Target, the dehydratase medium subunit from Bacillaceae: MEHKRIFIPILHREDIEPCALKEVCAGLEEEGVPYLLKQIKHENQNDSFTPLQVKVVIEDDKMMVYHEKIVSGEPYITEKKGNERLLGKNAARLVKGLPLTFVGEHERSFSN

Starting antibody Fv: VH: QVQLQQSGAELVRPGTSVKMSCKAAGYTSIYLTIGWIKQRPGHGLEWIGDIAIANGKTNYNEKFKVKATLTADTSSVTAYMQLSSLTSEDSAIYYCTRETLFRLAYWGQGTLVTVSA VL: DIVMTQSPSSLAMSVGQKVTLSCKSSQSLLYDFFGRNLLAWYQQKPGQSPKMLVYFASVRDSGVPDRFIGSGSGTDFTLTISSVQAEDLADYFCQQSYSSPLTFGAGTKLELK

Predicted starting complex, target first:
């Protein structure tokens, strides 16, 4: 039986801030989920393989986690610059079915 | 709010060159891609190319590869476009934009270039 | 290059009427890997630079009024203005981000009666 490579694809620009990319990847690595960097440069690659149903998209001012099952195309998680490691961690935890860490809980803490 | 501040209007003669600027004001990062768009009256919008501020890497529309030269100054977070060998067909408004992965998110106010004998 | 074809080239409407603008691409703009159509709509009012209204074919940009509704998929896209206002006098452009070079439609000029 052929084994199948599993990963979360991470879509990013060629000139992404190196520290931001490293931090997103570190979050995924801490949770033990493999990823594949996919550099986008106005060229659409016809690779539709998303074995874990989750994608990460890194833009200049925000970062998103998308899930294939969300038909509207809205991101499941949106994070702002500065939260790169948290985003990577939560992308991995979403795939593993674990509770997400701390964006909403941090806000609830201050509300309590 | 971040803004793209473009240099002022230019009145120039045929056969000369012009260089215009696009300063990214209010940005805290040098990791930006700046696109350039030409608009002639009655001719719509044409993408000229783009440049990454951090490393100066460029992508050109082949149509403009000889006409336009894109450069950047990382320390001032400013992109430049030089148009060479100007003709009347180069008379246009030139916009700079902040390109994200999938869209042209912000636009400068435009630089009017008029090529007149 | 991906050719973007807009229709009509111009349109005169009264305040309160529904307007539908068409944009057709010479090839599919659906990015299979992402599941989104890489098409945006821009509004350009007289004397101003373009402003993005819609991206991913149907997602309104922040601050854009609800009357602007983008729809469509693949090669056929529409921008609907559900109840035209006087301030909507502008040129409207579609633009693809699927492949380099980025290309625009020729525009639709919306005129108010």

The site combines strand residues of the target, including Leu11, Arg13, Ile40, Val57 and Tyr66, with polar loops at Glu14–Glu17, Lys41–Ser48 and Glu59–Asp60. Numbering runs sequentially along each chain and follows no antibody scheme. All structures and binding changes are computational predictions, and none has been checked by experiment. Each variant is compared with its parent, the best design so far, beginning with a starting Fv that has no reliable placement on the target.

## Variant 1

Heavy-chain L101K in CDR-H3, with light-chain Y31E and R36K in CDR-L1, gives a poorer predicted binder. Neither parent nor variant docks convincingly, so contacts cannot explain the decline.

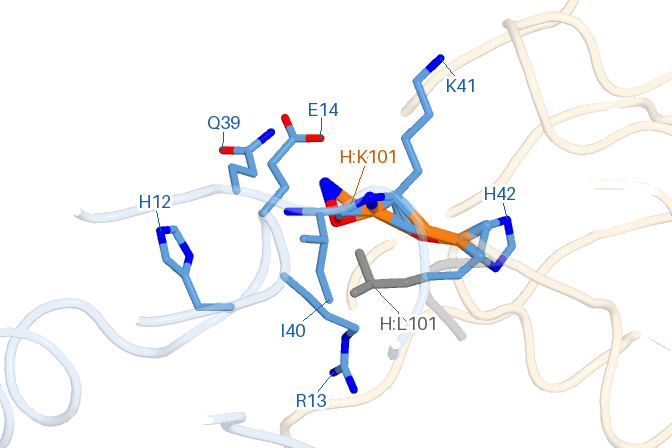
Heavy-chain L101K near target Arg13, Ile40 and Lys41, with the parent laid onto the variant's pose (old side chain gray, new orange, target residues blue). Only one of the repeated predictions is pictured each time, with dashes for its possible hydrogen bonds; the description keeps to bonds found in a majority of the models.

## Variant 2

With heavy-chain D50W in CDR-H2 and light-chain F34Y and F56G in CDR-L1 and CDR-L2, predicted affinity decreases. The binding mode stays unresolved, and no single replacement can be blamed.

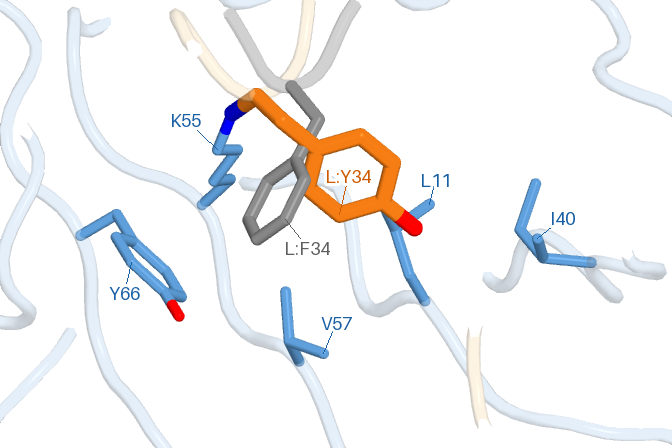
Light-chain F34Y with target Leu11, Ile40, Lys55, Val57 and Tyr66.

## Variant 3

Heavy-chain K57S lowers predicted affinity. It removes a positive charge from CDR-H2, but without a dependable model of either complex the cause remains open.

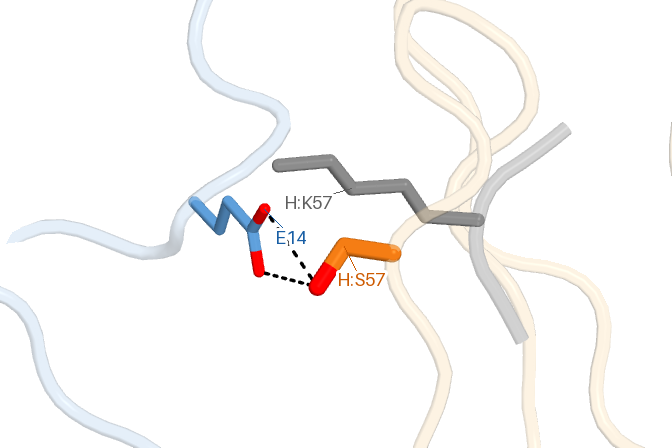
Heavy-chain K57S beside target Glu14.

## Variant 4

Heavy-chain N55K in CDR-H2 makes a far better predicted binder, which becomes the parent. The Fv now adopts a credible pose, although the new lysine only grazes target Asp15. Attraction to this acidic loop may help, but so faint a contact does not explain the size of the gain.

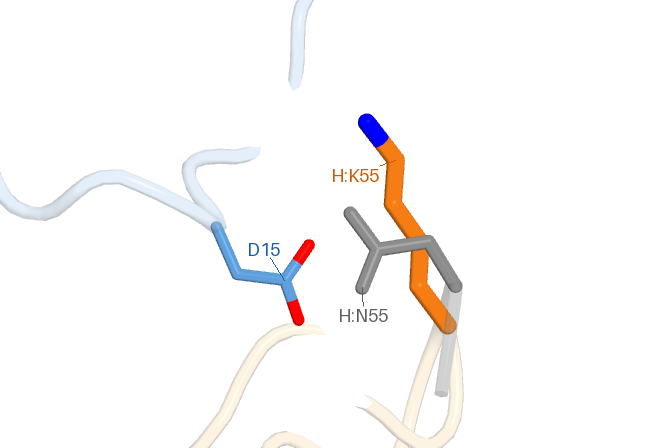
Heavy-chain N55K beside target Asp15.

## Variant 5

Light-chain F34R in CDR-L1 sharply decreases predicted affinity. The parent's phenylalanine rests against target Leu11, Lys55, Val57 and Tyr66, whereas the variant can no longer be placed reliably. This largely nonpolar patch probably offers a charged side chain little compensation for shedding its water, and target Lys55 may repel it.

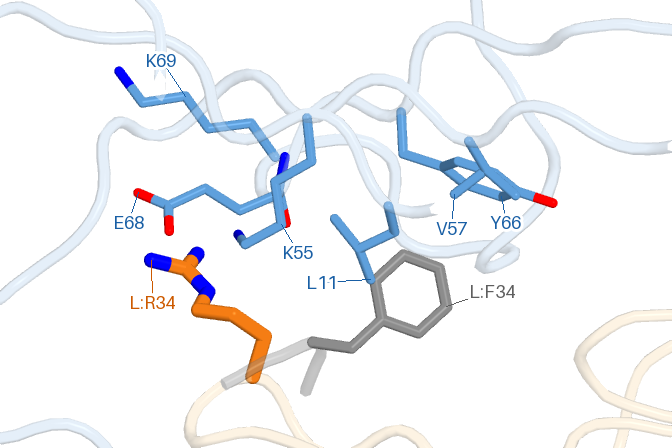
Light-chain F34R laid onto the parent's pose, near target Leu11, Lys55, Val57 and Tyr66.

## Variant 6

Combining heavy-chain R98Y with light-chain F33R and Y98N yields a much poorer predicted binder. In the parent, heavy-chain Arg98 in CDR-H3 forms salt bridges with target Asp60 and Asp61. Light-chain Phe33 in CDR-L1 lies against target Pro9, Leu11, Lys38, Asp47 and Phe49, while light-chain Tyr98 in CDR-L3 skims target His42 to Asn44.

The variant has no well-defined binding mode. Losing either the charge pairs or the aromatic packing could be costly, but these effects cannot be separated.

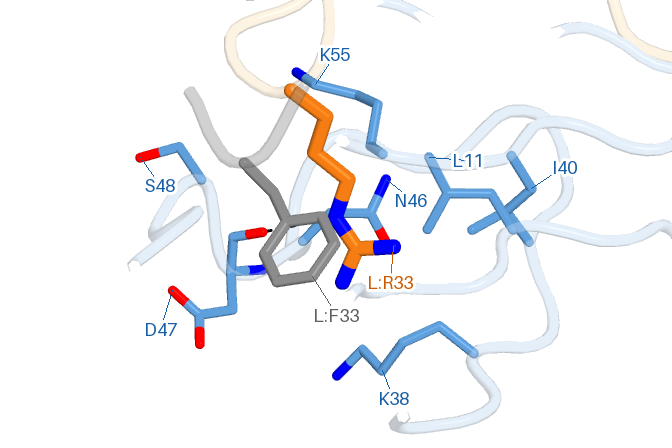
Light-chain F33R among target residues including Leu11, Lys38, Asp47 and Lys55.

## Variant 7

After heavy-chain T100W in CDR-H3, predicted affinity decreases. The threonine makes a backbone hydrogen bond to target Arg13 and sits against target Glu59; tryptophan instead meets target Asp60 and Asp61. Two backbone hydrogen bonds form elsewhere, but heavy-chain Tyr27 loses its hold on target Asp60, and heavy-chain Arg98 approaches the similarly charged target Arg13. The bulky ring seems to rearrange its surroundings at a net cost.

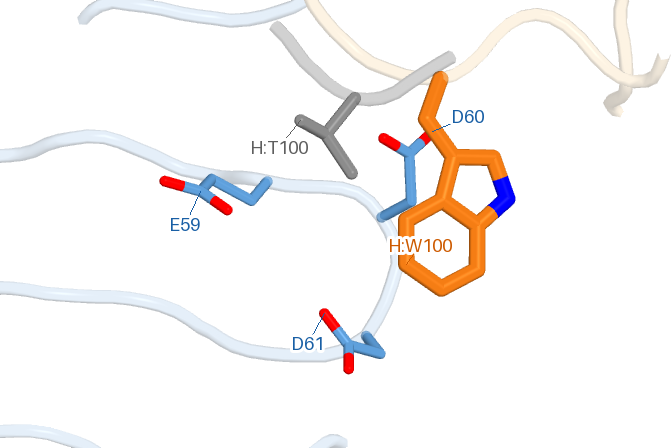
Heavy-chain T100W with target Glu59, Asp60 and Asp61.

## Variant 8

With heavy-chain N59H and light-chain F34L and R36K, predicted affinity increases, and all three are carried forward. In CDR-H2, the histidine leans on target Lys41, where asparagine has no lasting contact. In CDR-L1, leucine keeps the nonpolar contacts with target Leu11 and Val57 but gives up target Lys55 and Tyr66. The new lysine hydrogen-bonds to the backbone of target Gly73, which arginine merely rests against.

Heavy-chain Asp50 and Glu99 also gain salt bridges to target Lys41, and heavy-chain Tyr31 gains a backbone hydrogen bond to target Arg13, while heavy-chain Tyr27 and Thr33 lose contacts. Closer engagement of target Lys41 is a plausible benefit, though this variant alone cannot apportion the credit.

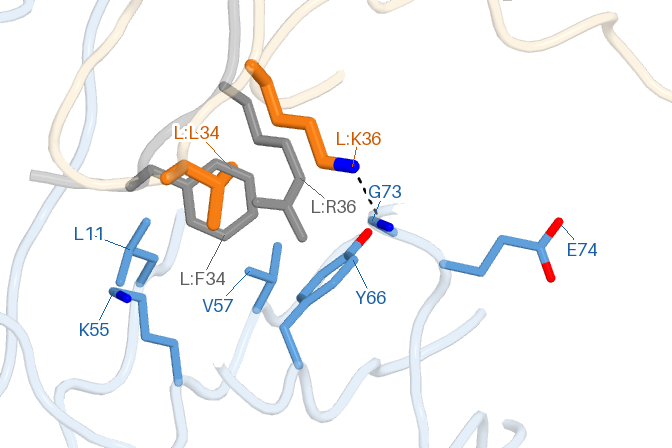
Light-chain F34L and R36K with target Leu11, Lys55, Val57, Tyr66, Gly73 and Glu74.

## Variant 9

Light-chain Y31F in CDR-L1 produces a better predicted binder and is retained. Tyrosine contacts target Asn44, and phenylalanine adds target Leu11 and Ile40. Removing the hydroxyl probably lets the ring settle against these hydrophobic side chains. Light-chain Leu34 and Tyr98 gain packing with target Tyr66 and Asn44, respectively, although a few contacts disappear, including that of heavy-chain Phe102 with target Ile40.

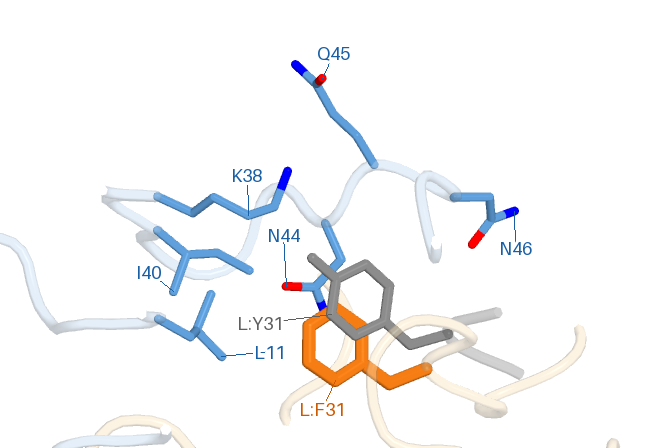
Light-chain Y31F near target Leu11, Ile40 and Asn44.

## Variant 10

The heavy-chain D50T variant is a poorer predicted binder. Aspartate in this CDR-H2 position pairs with target Lys41, while neutral threonine finds no stable partner. Heavy-chain His59 shifts from target Lys41 to target Glu14, and heavy-chain Thr33 loses its hydrogen bonds to target Asp15. The salt bridge may therefore also hold neighbouring contacts in place.

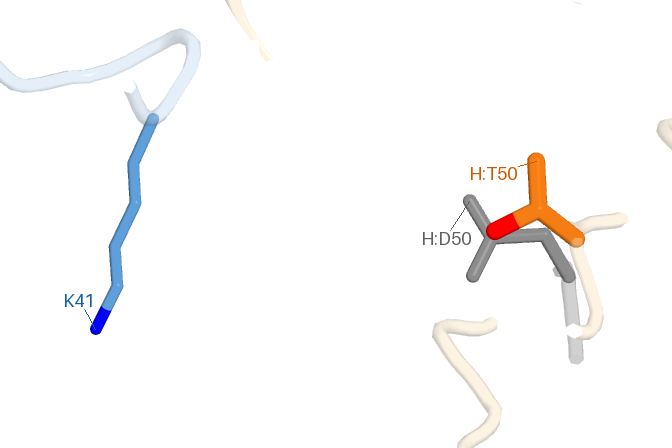
Heavy-chain D50T beside target Lys41.

## Variant 11

Heavy-chain F102I in CDR-H3 causes a large decrease in predicted affinity. Phenylalanine covers target Val57 and Glu59, but isoleucine only brushes the latter. Despite new hydrogen bonds from adjacent CDR-H3 residues to target Glu59, CDR-H2 loses contacts with target Lys41 and Glu14. The shorter, branched side chain apparently cannot supply the reach and flat surface of the ring.

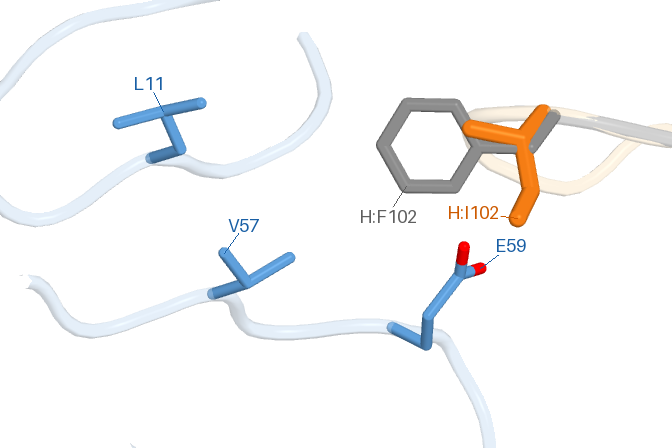
Heavy-chain F102I with target Leu11, Val57 and Glu59.

## Variant 12

With heavy-chain D50N, predicted affinity decreases. Asparagine trades the salt bridge to target Lys41 for a hydrogen bond to target His42, and heavy-chain His59 and Glu99 lose their interactions with that lysine too. Because asparagine is nearly the size of aspartate, this result and D50T together suggest that the negative charge is what matters.

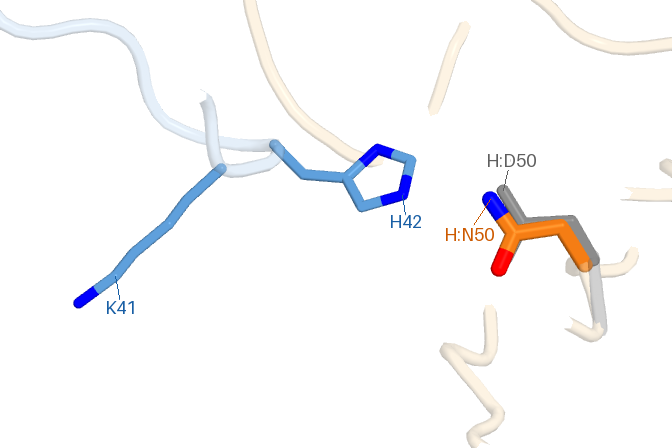
Heavy-chain D50N with target Lys41 and His42.

## Variant 13

Reverting heavy-chain position 59 through H59N gives a poorer predicted binder. Histidine lies against target Lys41, which asparagine scarcely reaches, and no other contacts change. This isolates one replacement from variant 8 and suggests that the ring's packing contributes in the current parent.

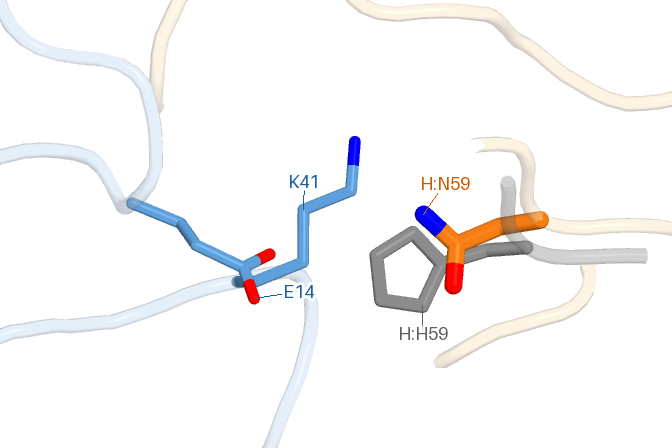
Heavy-chain H59N with target Glu14 and Lys41.

## Variant 14

Heavy-chain L32V in CDR-H1 leaves predicted affinity essentially unchanged, so the parent is kept. Both side chains make only glancing contact with target Arg13 and Asp15, which probably leaves little to gain or lose by shortening.

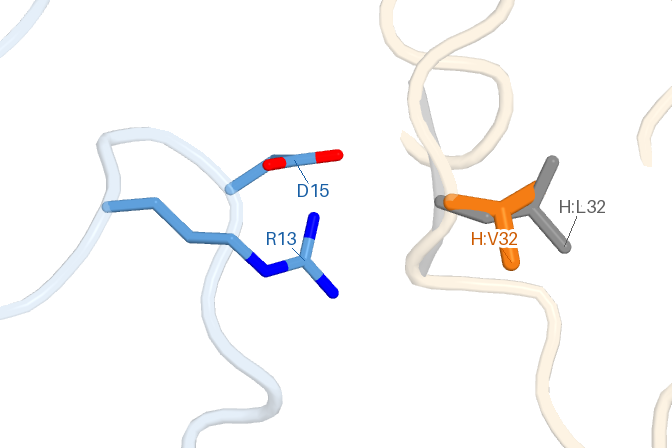
Heavy-chain L32V near target Arg13 and Asp15.

## Variant 15

Heavy-chain E99H in CDR-H3 makes a far poorer predicted binder. Glutamate forms a salt bridge with target Lys41 and a hydrogen bond with target His42; histidine keeps neither and lightly touches target Asp60. Heavy-chain Asp50 and His59 also lose their hold on target Lys41, suggesting that the contacts around this lysine depend on one another.

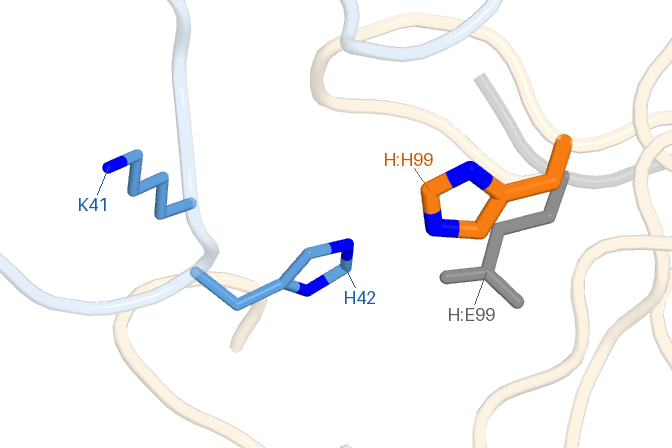
Heavy-chain E99H with target Lys41 and His42.

## Variant 16

With light-chain S97T in CDR-L3, predicted affinity is about the same, and the replacement is not adopted. Serine marginally contacts target His42 and Asn44, and threonine only the former. Elsewhere, target Glu59 gains two hydrogen bonds but loses its salt bridge to heavy-chain Arg103, and some packing is lost. These changes may roughly cancel.

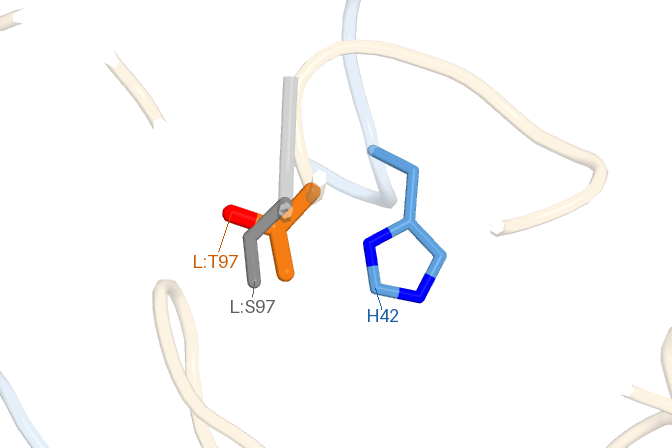
Light-chain S97T beside target His42.

## Final design

Variant 9 is the best design and a far better predicted binder than the starting Fv. It carries heavy-chain N55K and N59H with light-chain Y31F, F34L and R36K, and its interface is modelled with moderate confidence.

Final sequence: VH: QVQLQQSGAELVRPGTSVKMSCKAAGYTSIYLTIGWIKQRPGHGLEWIGDIAIAKGKTHYNEKFKVKATLTADTSSVTAYMQLSSLTSEDSAIYYCTRETLFRLAYWGQGTLVTVSA VL: DIVMTQSPSSLAMSVGQKVTLSCKSSQSLLFDFLGKNLLAWYQQKPGQSPKMLVYFASVRDSGVPDRFIGSGSGTDFTLTISSVQAEDLADYFCQQSYSSPLTFGAGTKLELK

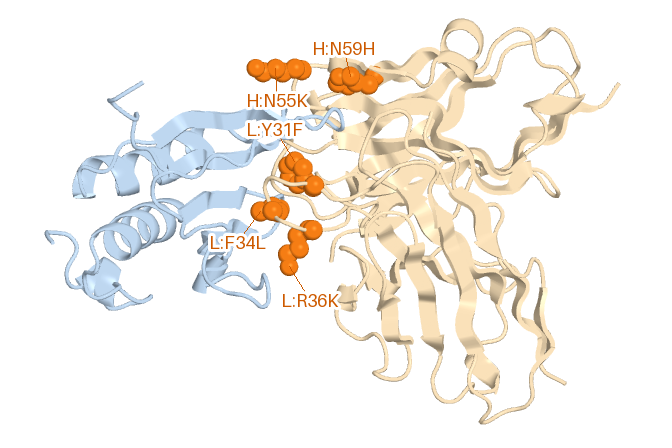
The final complex, with the target pale blue, the binder pale orange and side chains that differ from the start as orange spheres.

## What the target favors

Around target Lys41, the predictions favor acidic side chains at heavy-chain positions 50 and 99, with histidine at heavy-chain position 59. Near the acidic loops they favor positive charge. Heavy-chain Lys55 brings a large gain despite minimal contact, and heavy-chain Lys57, Arg98 and Arg103 pair in the model with target Glu14, Asp60 and Glu59, respectively.

The strand surface formed by target Leu11, Ile40, Val57 and Tyr66 is best matched by nonpolar side chains: phenylalanine at light-chain positions 31 and 33 and heavy-chain position 102, and leucine at heavy-chain position 101. Leucine or phenylalanine fits at light-chain position 34.

Conservative replacements at heavy-chain position 32 and light-chain position 97 make little difference. The predictions disfavor removing either acid beside target Lys41, placing arginine at light-chain position 34, exchanging heavy-chain Phe102 for isoleucine, and enlarging heavy-chain Thr100 to tryptophan.